The target is FRAS1-related extracellular matrix protein 2.

Target sequence: MDASCFSLPSESTVFIPQSTYSIEEDIGELMIPVRRSGDVSQELMVICFTQHGTATGTIPTSVLSYSDYISRLEDHNSVLRFDKGETEKLCRVVVIDDSLYEQEETFNVTLSMPMGGRIGSEYPSTQITIVQDTDDRGILTSFSYLRKGC

Starting binder: DPRERRAVERFVEDNRGLPDSELDERADRYADIWAHFDERAKSEGAERMKAEIRARIRELIARIRAERAQ

Computed backbone of the complex, before any changes:
Amino acid sequence: MDASCFSLPSESTVFIPQSTYSIEEDIGELMIPVRRSGDVSQELMVICFTQHGTATGTIPTSVLSYSDYISRLEDHNSVLRFDKGETEKLCRVVVIDDSLYEQEETFNVTLSMPMGGRIGSEYPSTQITIVQDTDDRGILTSFSYLRKGC
Amino acid sequence: DPRERRAVERFVEDNRGLPDSELDERADRYADIWAHFDERAKSEGAERMKAEIRARIRELIARIRAERAQ
């Protein structure tokens, strides 16, 4: 007996579980979880798109020297579709490792235009911080010993 | 479709504070997304469905404005 069978679920609600994520630019693909709670008996669709901050996005067909990620535009190409019963999808963003500028940069991943539910208040958007790799080009600088005792 | 009606009403509620030109642009985008993924698009044509959804959004906005004028 499933305990959920004796209560009406709340309206289907989709959300991002964290308000911030920190990544290194060499991650390649960022996978932001987008989760669903409440009524999952029907399908739900939602747009997951990127919004620039200090980090800049580009479209896949463009050649740009200083783009930090490939944009997800707020259009039909950025839809996440939850089938009946699904509770999690991944919003995928390709991160470009061009490393010419070492300062931390940010952009947002944001949900909009839900169909079959609502967007939850925690959180409709998450800020992505691309942290500077603090350099472990760690050319193996000979480590022939450890500091003793302290 | 009650789910479609609820979705359109929520879209209007979420965006009703925008200037008319921005609201028109977002409504067009919303309708395009629906037409792309709604199975009715195969039988009714995407452009016709987009126009239908946009018209419903405009009707709801007009009703809200009329109620405020009272």
């Amino acid at each position: 007996m499933d305990a959920s069978c004796f209560s009406l679920p709340s309206e289907s609600t989709v959300f991002i579980p964290q308000s911030t994520y920190s990544i290194e630019e060499d991650i390649g693909e960022l996978m932001i979880p987008v989760r669903r709670s409440g009524d999952v008996s029907q399908e739900l669709m939602v747009i997951c798109f990127t919004q620039h901050g200090t980090a800049t996005g580009t479209i896949p067909t463009s050649v740009l020297s200083y783009s930090d990620y490939i944009s997800r535009l707020e259009d039909h190409n950025s839809v996440l579709r939850f089938d009946k019963g699904e509770t999690e999808k991944l919003c995928r963003v390709v991160v470009i490792d061009d490393s010419l500028y070492e300062q931390e940069e940010t952009f947002n991943v944001t949900l909009s235009m839900p169909m079959g539910g609502r967007i939850g208040s925690e959180y409709p958007s998450t800020q992505i911080t691309i942290v500077q790799d603090t350099d472990d080009r760690g050319i193996l600088t000979s480590f022939s010993y450890l500091r003793k005792g302290c | 479709d009650p789910r479609e009606r609820r979705a359109v009403e929520r879209f209007v509620e979420d965006n009703r504070g925008l200037p008319d030109s921005e609201l028109d642009e977002r409504a067009d985008r919303y309708a395009d997304i629906w037409a792309h993924f709604d199975e009715r698009a195969k039988s009714e044509g995407a452009e016709r469905m987009k126009a239908e959804i946009r018209a419903r959004i405009r009707e709801l906005i007009a009703r809200i404005r009329a109620e405020r004028a009272q």

All structures and binding outcomes here are computed predictions of interface quality, and none has been measured experimentally.

## Variant 1: R3K

We begin with R3K in the binder's first helix, where the arginine just grazes target Q42, E43 and G116. Binding holds steady, according to the model. The lysine brushes only Q42, so the other light contacts seem to matter little. We keep the starting design as our parent sequence.

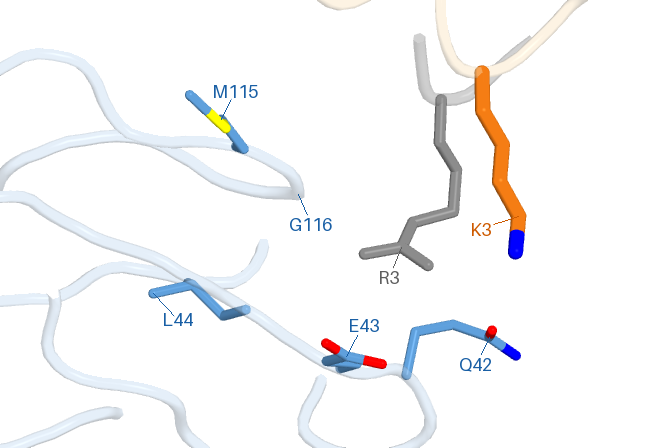
R3K, with the old side chain in gray, the new one in orange, and target residues including Q42, E43 and G116 in blue. Only one of the repeated predictions is pictured each time, with dashes for its possible hydrogen bonds; the text goes by what most predictions agree on, which may be fewer bonds.

## Variant 2: R3S+R29Q

R3S+R29Q changes that same arginine and another in helix 2. Binder R29 lies against target E74 and M113, forming a salt bridge with E74 and a hydrogen bond to its backbone. With these mutations, binding is likely to be comparable. The serine makes no lasting contact, while the glutamine retains the backbone bond and M113, which may make the salt bridge dispensable. The parent stays.

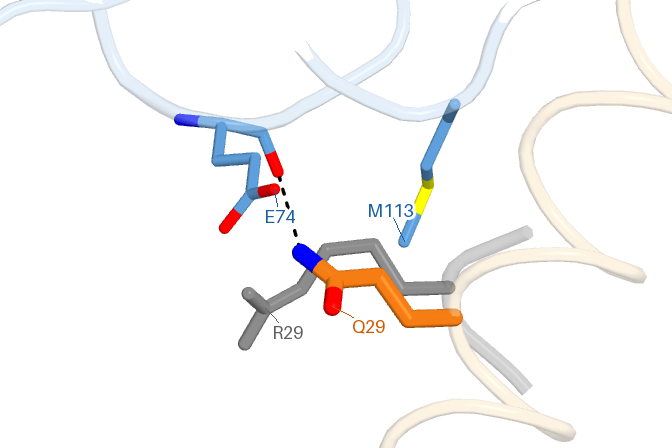
R29Q beside target E74 and M113.

## Variant 3: A7V+I33W

In A7V+I33W, the helix 1 alanine has no stable target contact, but the helix 2 isoleucine nestles among target I47, D75, H76 and M115. Our model estimates that the pair greatly diminishes binding, and it cannot place the binder reliably. Tryptophan may be too large for that enclosed site, although the valine could contribute. We drop both.

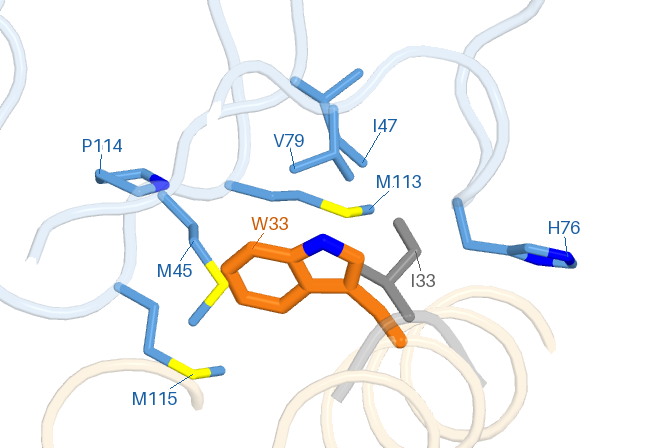
I33W among target I47, H76 and M115.

## Variant 4: I33H+H36T

I33H+H36T changes that isoleucine again, along with the histidine one turn away, which rests against target H76. The prediction is a step back from the parent sequence, with an uncertain binding orientation. Histidine is more polar than isoleucine, and threonine has less reach than histidine, so either could weaken the packing. Neither is kept.

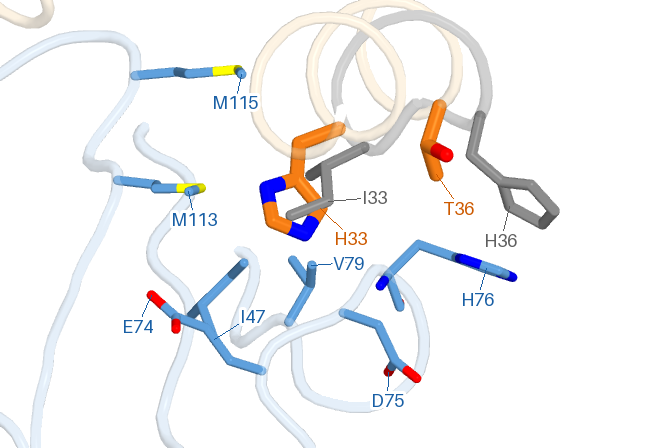
I33H+H36T near target I47, D75, H76 and M115.

## Variant 5: H36L

Now take H36L alone, again replacing the ring that meets target H76. Modelled engagement of the target is reduced, and no dependable arrangement emerges. Here a single mutation is responsible. Perhaps the histidines fit together in a way that a branched, nonpolar leucine cannot copy. The parent stands.

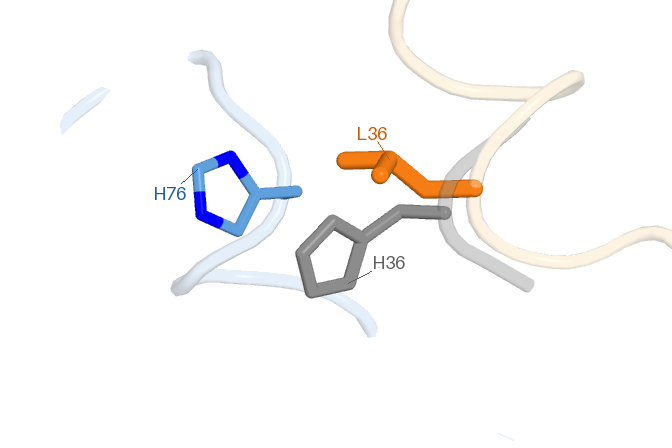
H36L next to target H76.

## Variant 6: Y30F

Y30F removes the hydroxyl from a helix 2 tyrosine that leans on target M113. There is reason to expect stronger binding. The phenylalanine contacts M115 as well as M113. Methionines are flexible, largely nonpolar partners for aromatic rings, and burying a ring between them is probably easier without a hydroxyl that needs a hydrogen bond. This becomes the parent sequence.

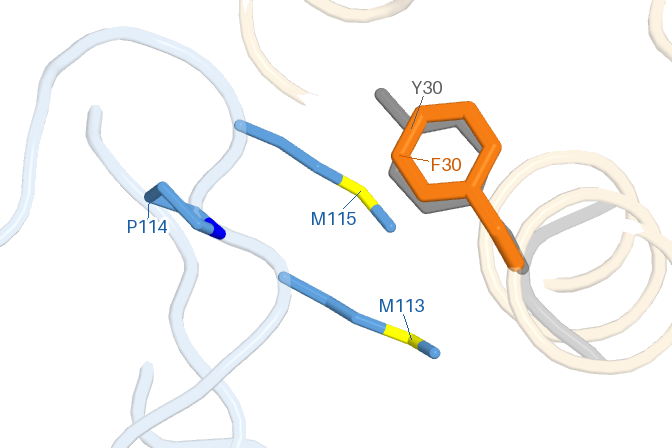
Y30F with target M113, P114 and M115.

## Variant 7: R10Q+L23I+A46P

Next comes R10Q+L23I+A46P. In helix 1, binder R10 forms a salt bridge with target E11 but also sits near the positive target R118. Binder L23 in helix 2 and A46 in helix 4 have no persistent target contacts.

Predicted binding rises. The glutamine lies against R118, binder A7 now reaches target M115, and the new isoleucine and proline remain off the interface. Relieving charge repulsion may outweigh losing the salt bridge, but the other mutations could help by shaping the fold. All three go forward.

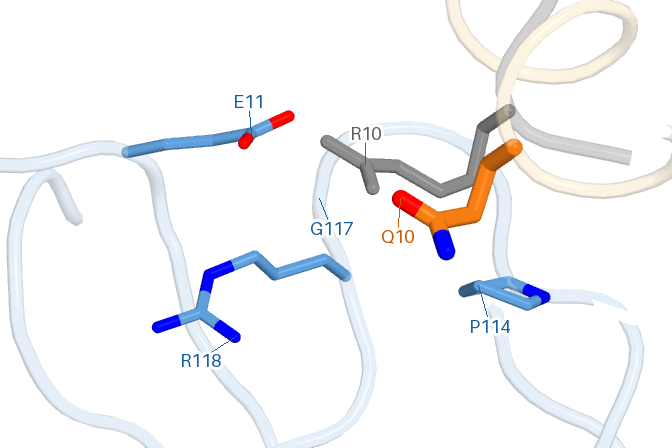
R10Q near target E11 and R118.

## Variant 8: R6W+R26L

R6W+R26L replaces binder R6, in helix 1 and lightly touching target E11, and binder R26, in helix 2 and salt-bridged to target E74. With both changes, binding is likely to be far poorer. The model finds no trustworthy placement. Putting hydrophobic groups opposite acidic residues plausibly costs electrostatic attraction, though we cannot apportion the loss. We discard the pair.

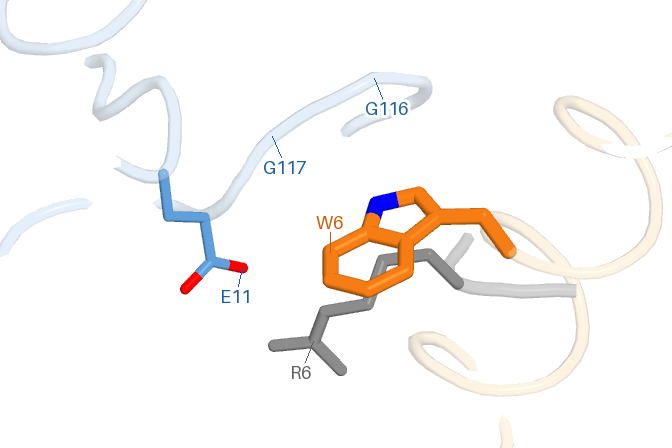
R6W near target E11, G116 and G117.

## Variant 9: R26Q+R29L+F30Q

R26Q+R29L+F30Q alters both binder arginines that pair with target E74, plus the phenylalanine against target M113. The model estimates sharply diminished binding and leaves the complex's geometry uncertain. Removing both positive charges and the aromatic ring together probably strips too much from this part of helix 2. The parent is unchanged.

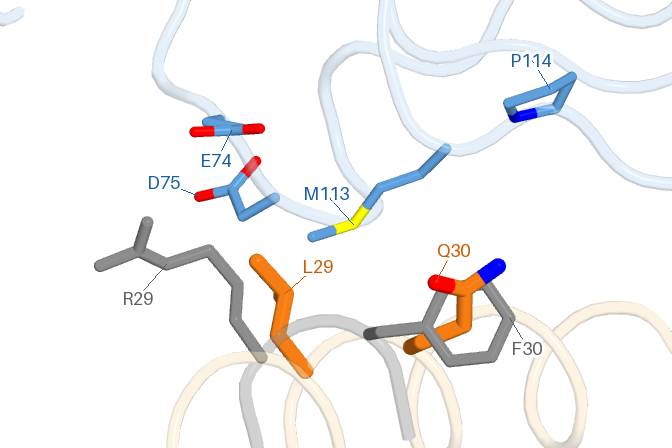
R29L+F30Q near target E74 and M113.

## Variant 10: Q10K+F11L+H36E

In Q10K+F11L+H36E, binder Q10 contacts target R118, its neighbour F11 skims target M113, and binder H36 meets target H76. The computed result is a large regression from the parent sequence, without a reliable docking. Lysine would restore positive charge near R118, glutamate removes the ring facing H76, and leucine might disturb the binder's own packing. Any could contribute, and none is retained.

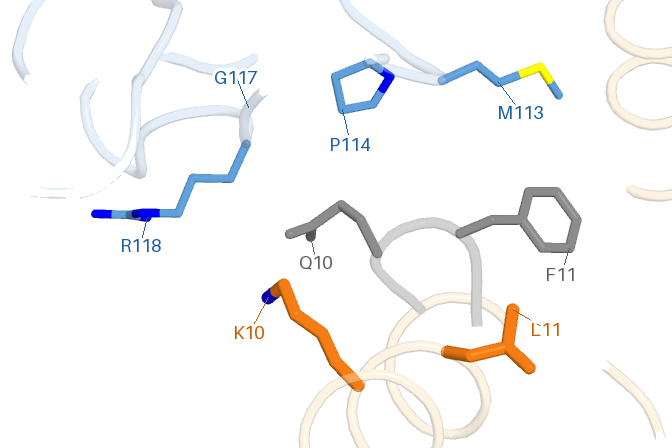
Q10K+F11L, laid onto the parent's pose, near target M113 and R118.

## Variant 11: A7L

A7L enlarges the binder alanine that now touches target M115. Predicted engagement falls relative to the parent. The leucine still meets M115, and binder R26 gains contact with target M113, so the contacts do not explain the decline. Possibly a small residue lets helix 1 sit more comfortably. We keep alanine.

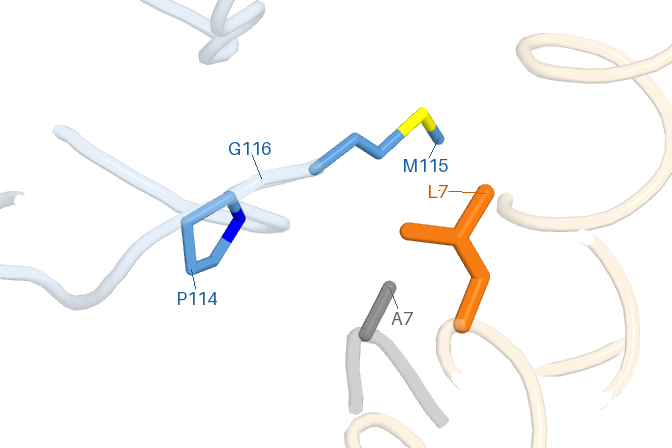
A7L beside target P114, M115 and G116.

## Variant 12: Q10M+I33S+F37Q

Consider Q10M+I33S+F37Q. Binder Q10 lies against target R118, binder I33 against target I47, D75 and H76, and binder F37, further along helix 2, against target M45, H76 and V79. We have reason to expect much weaker binding. The model cannot settle on a placement. Serine and glutamine would leave a largely hydrophobic patch poorly covered, while the methionine's effect cannot be separated. We stay with the parent.

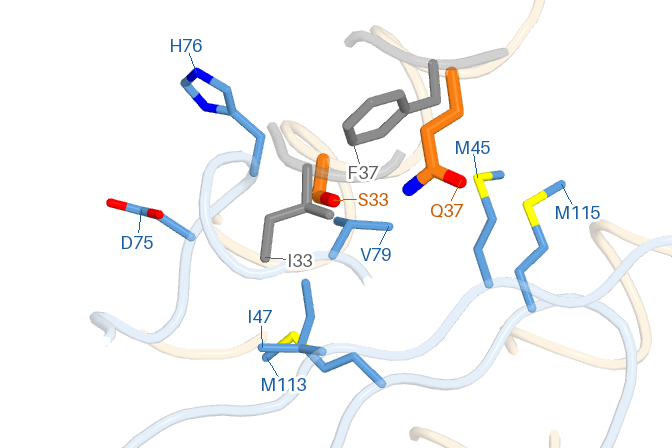
I33S+F37Q, laid onto the parent's pose, near target M45, I47, H76 and V79.

## Variant 13: R6F+F37N

R6F+F37N changes the arginine grazing target E11 and the phenylalanine covering target M45, H76 and V79. Binding drops steeply in the model.

The new phenylalanine merely brushes target G117, and the asparagine retains only M45. Elsewhere, binder R26 reaches target M113, binder R29 hydrogen-bonds to the target E74 backbone, and binder D32 bonds to target H76. These gains apparently cannot compensate. Lost packing at position 37 is a likely cause, though R6F may share responsibility. Both are dropped.

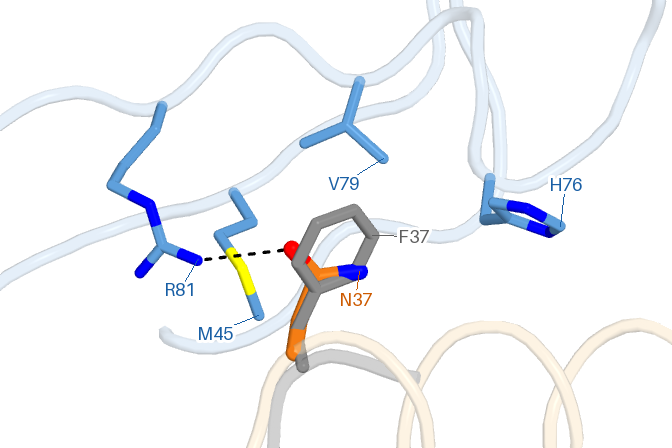
F37N with target M45, H76 and V79.

## Variant 14: A7W+H36Y

A7W+H36Y puts larger aromatics where the binder meets target M115 and H76, respectively. With this pair, binding is likely to be poorer.

The tryptophan spans target M45, M115 and G116, and the tyrosine still meets H76. Binder F11 and R26 gain target M113, and binder R29 bonds to the target E74 backbone. However, binder R26 loses its salt bridge, I33 loses target D75, and F37 loses target H76. The added bulk may shift helix 2, trading away better contacts than it creates. The parent remains.

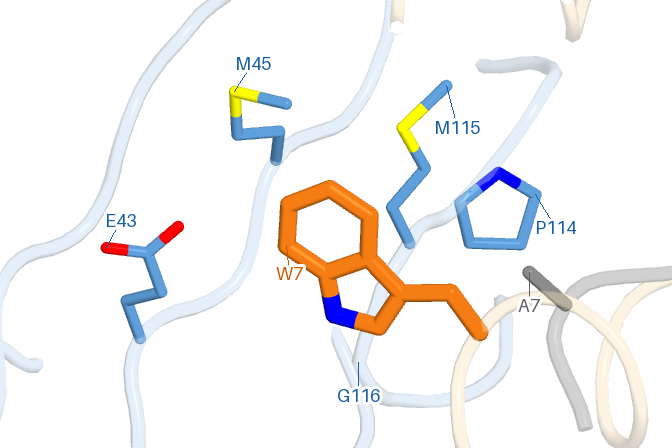
A7W near target M45, M115 and G116.

## Variant 15: R29Q

R29Q now appears alone, replacing an arginine that touches target M113 and salt-bridges to target E74. Our model estimates essentially unchanged binding. The glutamine only skims those residues, binder R26 picks up M113, and binder A7 loses target M115. As in variant 2, this charge seems expendable, perhaps because R26 is still available to E74. We retain the parent.

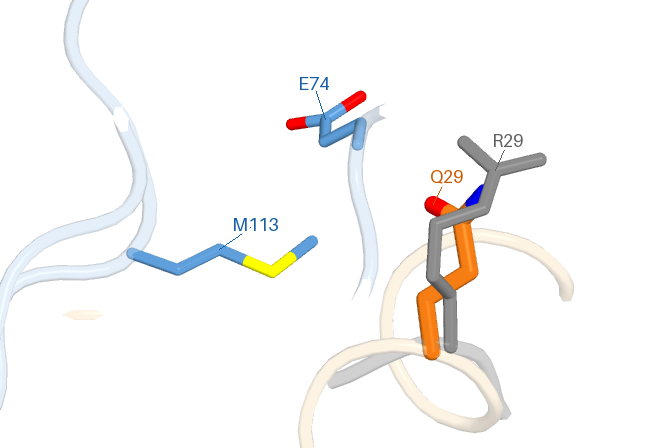
R29Q near target E74 and M113.

## Variant 16: P2E+E4Q

P2E+E4Q changes residues at the start of helix 1, neither in regular contact with the target. The prediction is an improvement on the parent sequence. The new residues also stay off the target, so their contacts offer no explanation. An indirect effect on the helix's stability or position is possible. We adopt both mutations.

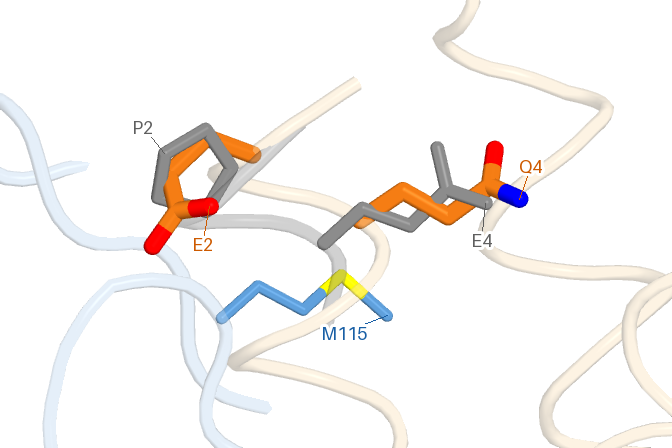
P2E+E4Q, with target M115.

## Variant 17: R3Q+R6K

For R3Q+R6K, the current parent has binder R3 hydrogen-bonded to the target E43 backbone and binder R6 salt-bridged to target E11. Modelled engagement is comparable to the parent's. The glutamine just grazes target Q42, and the lysine holds no lasting contact. Such peripheral polar interactions may add little because water competes for them. The parent stays.

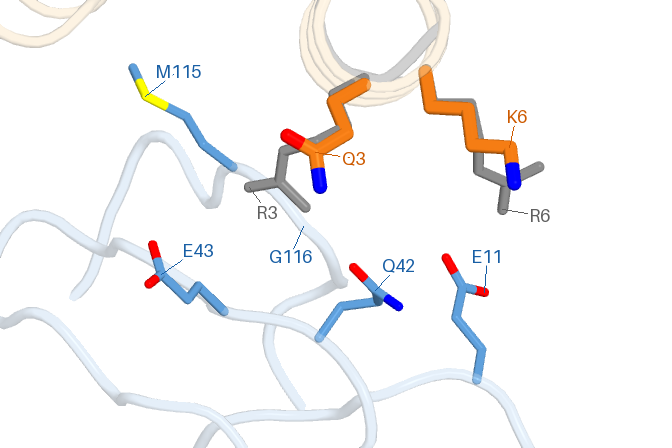
R3Q+R6K near target E11, Q42 and E43.

## The resulting binder

The best design is variant 16, carrying P2E+E4Q+R10Q+L23I+Y30F+A46P. Its interface is modelled with confidence, and its predicted binding is far better than the starting design's.

Final binder: DERQRRAVEQFVEDNRGLPDSEIDERADRFADIWAHFDERAKSEGPERMKAEIRARIRELIARIRAERAQ

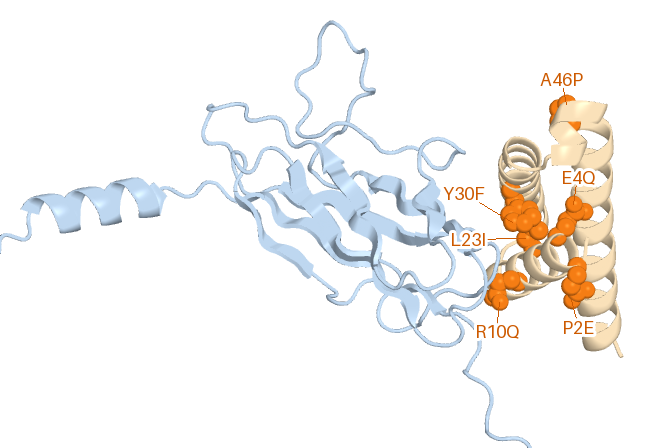
The final complex, with the target pale blue, the binder pale orange, and side chains that differ from the start as orange spheres.

## What this target wants

The predictions favor an interface carried by a hydrophobic face of binder helix 2. Phenylalanine at position 30 meets target M113 and M115, and outperforms tyrosine. Isoleucine at 33 fits among target I47, D75, H76 and M115, while phenylalanine at 37 covers target M45, H76 and V79. Binder W34 also contacts M115 but was never varied. Histidine is preferred at 36, facing target H76.

Around that core, the predictions favor keeping binder R26 opposite target E74, although it was only changed in combination. Binder R29 tolerates glutamine. In helix 1, they favor a small alanine at 7 and, more tentatively, neutral glutamine at 10 beside target R118. Positions 3 and 6 accept the polar substitutions tried.

They argue against added bulk at binder position 7 and against leucine at 36. With less certainty, since these mutations came in groups, they also disfavor aromatics at 6, tryptophan at 33, polar replacements at 30, 33 or 37, positive charge facing target R118, and removing both arginines that meet target E74.